A glutamate on one helix of the target, a DUF4174 domain-containing protein from Vibrio, meets both chains of the starting antibody Fv. All structures and binding effects described here are computed, and none is measured.

Target: MLGRLLAIAGIVACSHTALAYPAYEHSHSLPHRSVILFAPDQDTKVKEFMNSVLINNCQIDERDIVVMVIAENGYTMPSWLKEEFNLEAVKKIYEIPKGKHTGILIGKDGKEKHRWSGTTDWAFLANFIDQMPMRQQEMQRQSSRCSI

Starting design: VH: EVQLLESGGGLVQPGGSLRLSCAASGFTISLYSMSWVRQAPGKGLEWVSSIYSFDGNTYYADSVKGRFTISRDNSKNTLYLQMNSLRAEDTAVYYCARLNGEHPYMLGYMDVWGQGTTVTVSS VL: QAVLTQPASLSASPGASASLTCTLRSGLNVGDYAIYWYQQKPGSPPQYLLRYTTESFKQQGSGVPSRFSGSKDASANAGILLISGLQSEDEADYYCMIRRDNGDVFGGGTKLTVL

Predicted starting complex, target first:
């Protein structure tokens, strides 16, 4: 992706936490940040996550965040994800544990920035994103429109 | 500057074999998913095969499965299509295409196409 | 039944608009798919135009004029390519495509004639 190089043969075991992902060879910014919840199925924690997205929609939209859910049983939100993404490769690349709920934040550079296993803390994520250089440029151009 | 150039097409008898090449320039082929798409004379586009950059997995249309093999040689920055057991219905212009997307894990759209190479399967 | 059905031809006048449809077969739902559009002029390879998934998740190809736009008609189970302000250079074959089962499926194409 921005497109960082998929490090195939050159990655040694000591780099086991390094992301290998399809590269967007040109140094383009992606149009969105991403928050992805990986889950075993469409369970109560997924429902709670989706409700929290609705509650925090202004903060999410203001930071250009696309929200996704990918469940092991084949459920996705949005529904068109399963044909547009190689979901098995994505779970492998990000080393997503089976049978667990895992949230990840991916920046506009396509790299994983943060990971969590519990309830999604949108206030923390918003503050975390606001410390990023590209986000600080965005805030200089436009003040917050969110009342909360 | 980003370019794809197919070669290796020609006239072949039914049951024969050909290997098509797609030389990439201006970008590193291993960083992108790639596809072959063909077009029979006077007909529409038909997807043939893809190889995905992030896992190296390969996929084929039912019409070619078991007969065609997509591969790449990253040291030569080249995509290949090995075509075996050719049939008259394989006659087409064969295009290679680069896939590109908005996110690292999207399969994406075919943003760069080659000019095509013609394969004719005839007695 | 073909996965994607496009009318074989369509004619429209310069300056008018053309609405090209890409209908998904019974059993598929257009809401579950990104609809990709490609243009092909005679003697040339296809060129990417745009993708429409939703109004908030769409993408215009590099250098593609804004008079090309995508949408979906859920009641018709179809993707739509709208070309407004038709110009003679828009005369071409237009293909829709969806991604399905780790493969690509093209429609049969529509020949657009600008008269």
């Amino acid at each position: 992706m921005l497109g960082r190089l998929l490090a195939i043969a050159g990655i040694v075991a000591c780099s086991h936490t390094a992301l290998a992902y399809p590269a967007y060879e040109h140094s383009h910014s992606l149009p969105h940040r991403s928050v992805i919840l990986f889950a075993p199925d469409q369970d109560t924690k997924v429902k709670e996550f989706m409700n929290s997205v609705l509650i925090n929609n202004c903060q999410i939209d203001e930071r250009d965040i696309v929200v996704m859910v990918i469940a092991e049983n084949g459920y996705t939100m949005p529904s068109w994800l399963k044909e547009e993404f190689n979901l098995e490769a994505v779970k492998k690349i990000y080393e997503i544990p089976k049978g667990k709920h895992t949230g990840i934040l991916i920046g506009k550079d396509g790299k994983e920035k943060h990971r969590w296993s519990g309830t999604t803390d949108w206030a923390f994520l918003a503050n975390f994103i606001d410390q990023m250089p590209m986000r600080q440029q965005e805030m200089q151009r436009q003040s917050s429109r969110c009342s909360i | 500057e980003v370019q794809l150039l197919e070669s290796g097409g020609g006239l072949v008898q039914p049951g024969g074999s050909l290997r098509l090449s797609c030389a990439a320039s201006g970008f590193t082929i291993s960083l992108y998913s790639m596809s072959w798409v063909r077009q029979a004379p006077g007909k529409g586009l038909e997807w043939v095969s893809s190889i995905y950059s992030f896992d190296g997995n390969t996929y084929y249309a039912d019409s070619v499965k078991g007969r065609f093999t997509i591969s790449r040689d990253n040291s030569k920055n080249t995509l290949y299509l090995q075509m075996n057991s050719l049939r008259a219905e394989d006659t087409a212009v064969y295009y290679c295409a680069r896939l590109n997307g908005e996110h690292p894990y999207m399969l994406g759209y075919m943003d760069v196409w080659g000019q095509g190479t013609t394969v004719t399967v005839s007695s | 039944q073909a996965v994607l059905t496009q009318p074989a031809s369509l004619s429209a006048s310069p300056g008018a608009s053309a609405s090209l449809t890409c209908t998904l077969r019974s059993g598929l739902n257009v809401g579950d798919y990104a609809i990709y559009w490609y243009q092909q002029k005679p003697g040339s390879p296809p060129q990417y135009l745009l993708r429409y998934t939703t109004e908030s998740f769409k993408q215009q190809g590099s250098g593609v004029p804004s008079r090309f736009s995508g949408s979906k008609d859920a009641s018709a189970n179809a993707g739509i390519l709208l070309i407004s302000g038709l110009q003679s250079e828009d005369e071409a074959d237009y293909y829709c495509m969806i991604r399905r089962d780790n493969g690509d499926v093209f429609g049969g194409g529509t020949k657009l004639t600008v008269l």

Numbering is sequential along each chain. H: and L: mark the antibody's heavy and light chains, and unprefixed residues are the target's. The glutamate, E84, forms a salt bridge with L:R99 and hydrogen-bonds to L:Y36 and, backbone to backbone, to H:L107. Each mutant is built on and compared with the baseline, the best design so far.

## Mutant 1: H:S53I and H:H103R

H:S53 in CDR-H2 has no persistent target contact, while H:H103 in CDR-H3 rests against H32 and F85. Predicted affinity increases, and both replacements enter the baseline. In a shifted pose, H:R103 hydrogen-bonds to the backbone of H28 and K108 and lies against L30 and G110. H:I53 still lacks a partner, so the likelier contributor is arginine, whose long side chain suits exposed loop carbonyls.

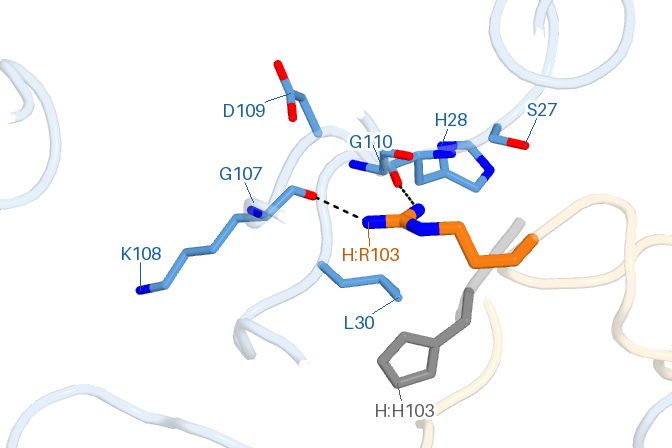
H:H103R is shown near H28, L30, K108 and G110, with the old side chain gray, the new one orange and target residues blue. In every panel, a dashed line is a polar contact in that particular model; the text goes by what most predictions agree on, which may be fewer bonds.

## Mutant 2: H:R103S and H:Y105F

H:R103 bridges the target loops, and H:Y105 covers F85, A89, V90, I93 and Y94. The modelled interface deteriorates. The antibody shifts, serine only grazes Y24 and F85, and phenylalanine keeps a backbone bond to N86 but covers just F85 and V90. Both the lost loop bonds and the reduced packing may contribute.

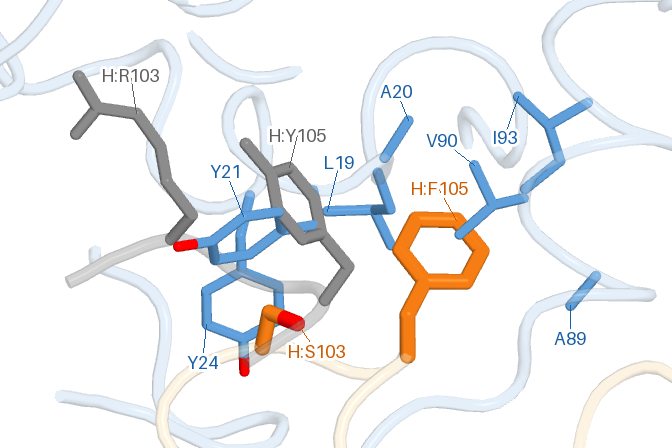
H:R103S and H:Y105F appear with Y24, A89, V90 and I93.

## Mutant 3: H:D55M and H:E102N

H:D55 in CDR-H2 brushes N86, and H:E102 in CDR-H3 leans on L30. The pair is expected to reduce affinity greatly. No reliable pose emerges, so contacts cannot explain the loss.

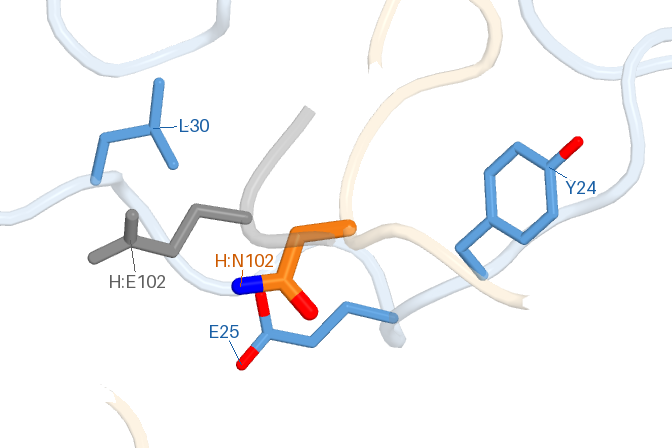
H:E102N is drawn with Y24, E25 and L30.

## Mutant 4: H:R103Y and H:M106W

Aromatic rings replace the loop-binding H:R103 and H:M106, which sits on F85. Predicted affinity decreases sharply. Tyrosine hydrogen-bonds to H32 and tryptophan to E84, but the pose moves, the arginine's bonds vanish and neighbouring CDR-H3 residues lose contact with L30, A89 and I93. The rings may be too bulky for the baseline arrangement.

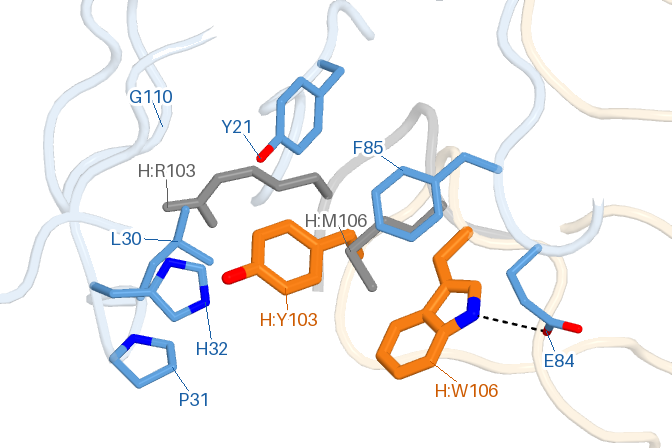
H:R103Y and H:M106W are shown among L30, H32, E84 and F85.

## Mutant 5: H:M106Y and L:G31S

H:M106 contacts F85, while L:G31 in CDR-L1 skims S79 and W80. These replacements are expected to reduce affinity. Tyrosine touches E84 as well as F85, and serine stays as peripheral as glycine. The contacts offer no clear cause.

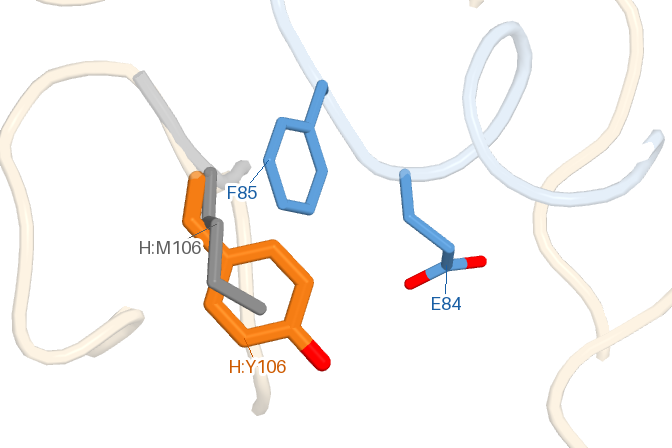
H:M106Y appears beside E84 and F85.

## Mutant 6: H:R103L and H:P104L

Leucines replace H:R103, bonded to H28 and K108, and H:P104, nestled against A23, Y24 and I93. The modelled interface deteriorates severely. The antibody cannot be placed reliably, possibly because CDR-H3 loses both the arginine's hydrogen-bond donors and the proline's rigidity.

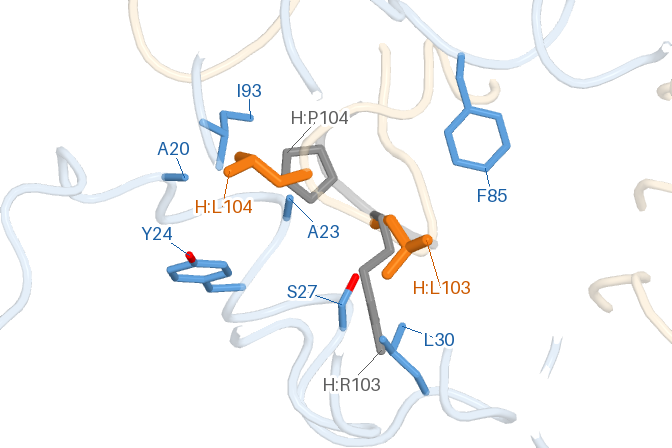
H:R103L and H:P104L are drawn with A23, Y24, L30 and I93.

## Mutant 7: H:R103I and H:L107K

H:R103 holds the target loops, while H:L107 lies against E84 and bonds to its backbone. Predicted affinity decreases. In an altered pose, lysine keeps that bond and adds one to the E83 backbone, while isoleucine settles on F85. Losing the arginine's bonds probably outweighs any gain.

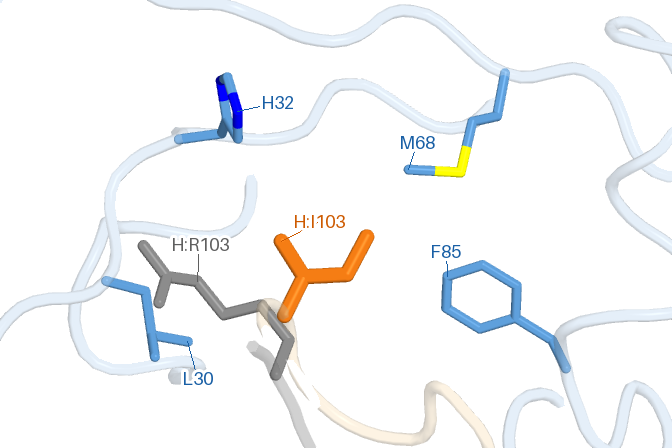
H:R103I is shown near L30, H32 and F85, with the old binder overlaid on the new pose.

## Mutant 8: L:L28I and L:T53A

L:L28 in CDR-L1 makes no lasting target contact, and L:T53 in CDR-L2 rests on W80. The modelled interface improves, and both replacements are carried forward. Alanine still meets W80, isoleucine stays off the target, and H:L107 loses its packing against E84. These contacts leave the gain unexplained.

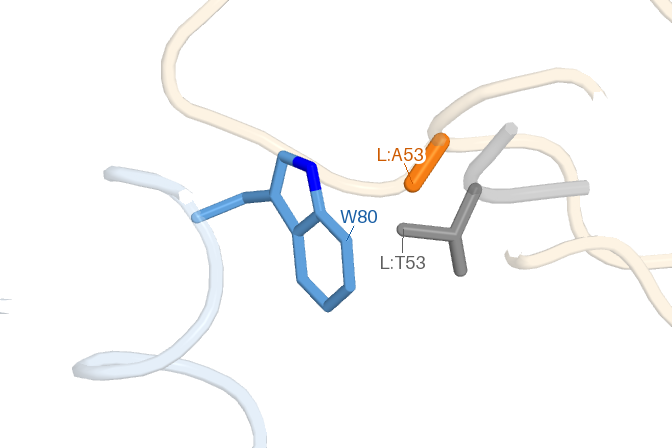
L:T53A appears next to W80.

## Mutant 9: L:T54D and L:D104T

L:T54 in CDR-L2 only grazes W80, and L:D104 in CDR-L3 has no regular partner on the target. The pair is expected to enhance affinity and joins the baseline. L:D54 lies against W80 and hydrogen-bonds to it, plausibly through the indole NH, while L:T104 remains unengaged. New contacts of H:I53 with P22, L:S56 with V66 and L:F57 with E84 may also help.

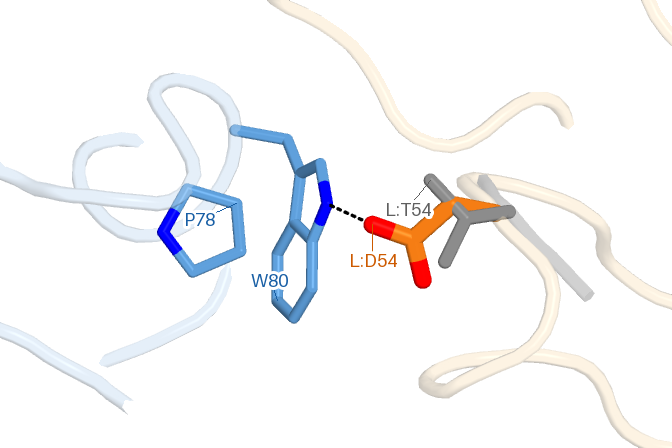
L:T54D is drawn with P78 and W80.

## Mutant 10: H:R103N and L:A34I

H:R103 reaches the H28 and K108 backbone, and L:A34 in CDR-L1 abuts E84. A large decrease in predicted affinity follows. Asparagine bonds to Y21 instead, isoleucine contacts W80 and E84, and the changed pose separates L:D54 from W80. Asparagine is probably too short to bridge the loops, and isoleucine may crowd the helix.

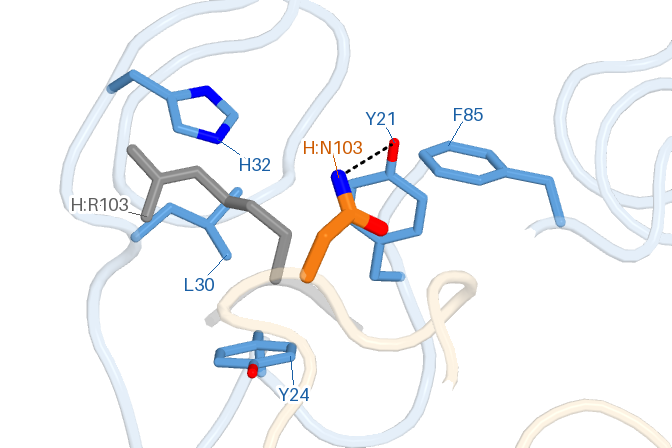
H:R103N appears with Y21, Y24 and L30, with the old binder superimposed on the new pose.

## Mutant 11: L:Y33R and L:R100P

L:Y33 in CDR-L1 lies against E83, which L:R100 in CDR-L3 touches only lightly. Predicted affinity is essentially unchanged, and the baseline stays. L:R33 gains a salt bridge to E83 while L:R99 loses its bridge to E84, so the effects may cancel. Proline remains marginal.

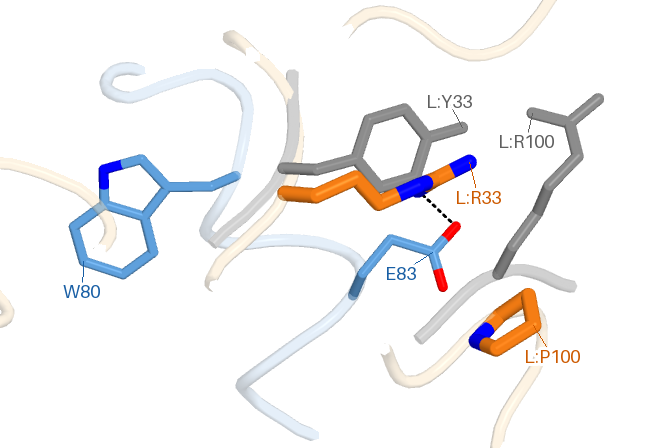
L:Y33R and L:R100P are shown near W80 and E83.

## Mutant 12: H:M106G and L:Y36M

H:M106 covers F85, and L:Y36 in CDR-L1 hydrogen-bonds to E84. Here the modelled interface deteriorates greatly. Both new residues make only glancing contact, the pose moves, and H:R103 loses its loop bonds. Weakening the hold on E84 and F85 apparently unsettles the wider interface.

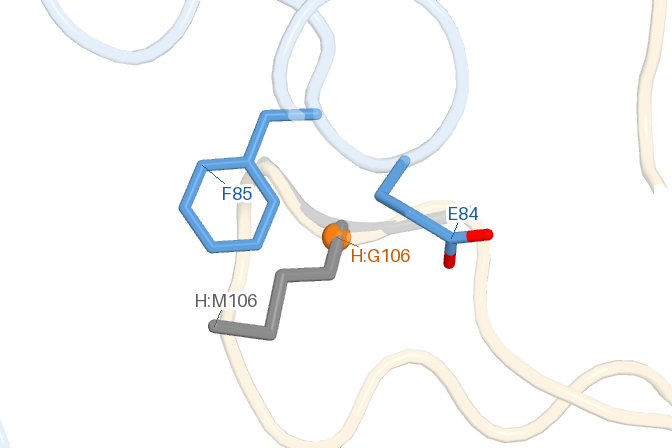
H:M106G is drawn beside E84 and F85.

## Mutant 13: H:I53A and H:R103L

H:I53 touches P22 in this baseline, and H:R103 spans H28 and K108. The change is expected to reduce affinity. Alanine loses P22, and leucine turns to F85, its side chain unable to donate hydrogen bonds. New bonds from H:D55 to N86 and H:Y105 to Y94 seem insufficient compensation.

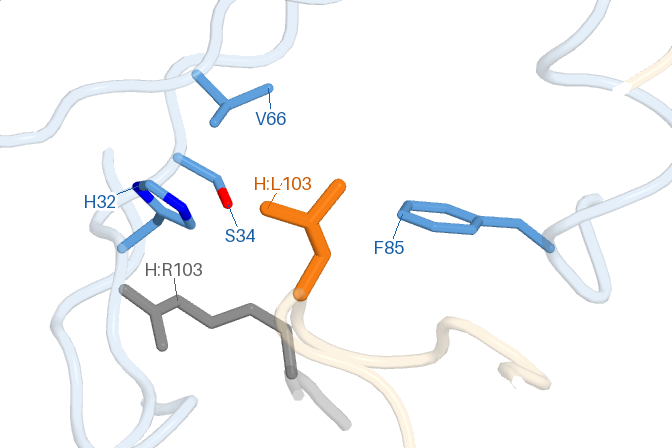
H:R103L is shown near H32, V66 and F85, with the old binder fitted onto the new pose.

## Mutant 14: H:Y105H and L:F57R

H:Y105 fills the hydrophobic patch running from F85 to Y94, and L:F57 in CDR-L2 contacts W80 and E84. Predicted affinity decreases steeply. Histidine retains only V90 and Y94. L:R57 meets V66, P78 and W80 and bonds to the V67 backbone, but the antibody moves and H:R103 loses its loop bonds. A smaller, more polar ring probably suits the patch poorly, though either replacement could drive the shift.

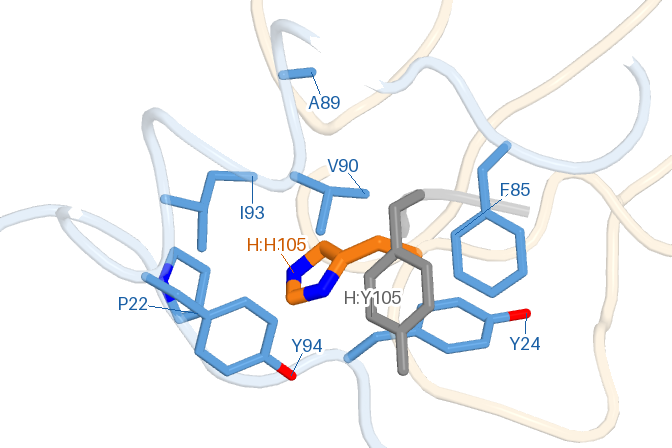
H:Y105H appears among F85, A89, V90, I93 and Y94.

## Mutant 15: H:L107K and L:R100H

H:L107 shares a backbone bond with E84, and L:R100 brushes E83. The modelled interface holds about level, and neither replacement is kept. Lysine preserves the E84 bond and adds one to the E83 backbone, histidine stays peripheral, and H:I53 leaves P22. This tolerance of lysine suggests that H:R103I causes the loss in mutant 7.

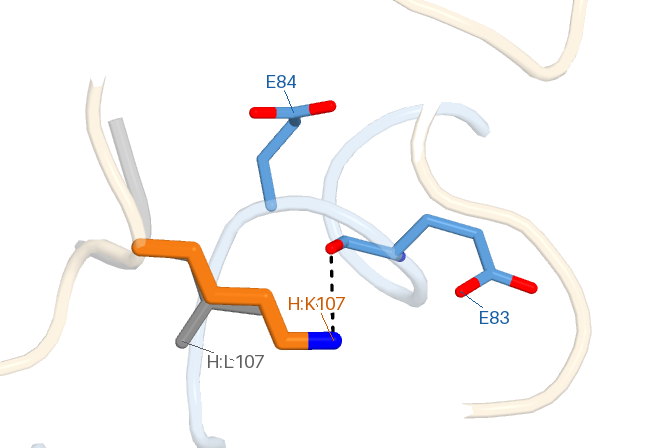
H:L107K is drawn with E83 and E84.

## The resulting design

Mutant 9 is the best overall, with predicted affinity far above that of the start and a confidently modelled interface. It carries H:S53I, H:H103R, L:L28I, L:T53A, L:T54D and L:D104T.

Final design: VH: EVQLLESGGGLVQPGGSLRLSCAASGFTISLYSMSWVRQAPGKGLEWVSSIYIFDGNTYYADSVKGRFTISRDNSKNTLYLQMNSLRAEDTAVYYCARLNGERPYMLGYMDVWGQGTTVTVSS VL: QAVLTQPASLSASPGASASLTCTLRSGINVGDYAIYWYQQKPGSPPQYLLRYADESFKQQGSGVPSRFSGSKDASANAGILLISGLQSEDEADYYCMIRRDNGTVFGGGTKLTVL

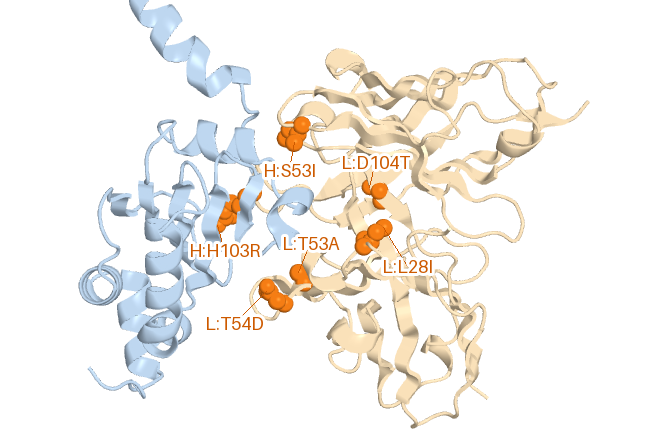
The whole complex shows the target in pale blue, the antibody in pale orange and the side chains differing from the start as orange spheres.

## What the target wants

Because replacements come in pairs, preferences at single positions are inferences. In CDR-H3, the predictions favor a long hydrogen-bond donor, H:R103, for the backbone of H28 and K108; every mutant that removes it fares worse. They also favor a large aromatic, H:Y105, on the hydrophobic patch, flanked by the rigid H:P104 against Y24 and I93 and the flexible H:M106 on F85. H:L107 holds E84 through its backbone and appears to tolerate lysine.

In the light chain, the predictions favor surrounding E84 with the small L:A34, the hydroxyl of L:Y36 and the positive L:R99. W80 is best served by the small L:A53, the hydrogen-bond acceptor L:D54 and the aromatic L:F57.

They disfavor aromatics or glycine in place of H:M106, reduced coverage of the hydrophobic patch, and new contacts that come at the cost of the arginine's loop bonds.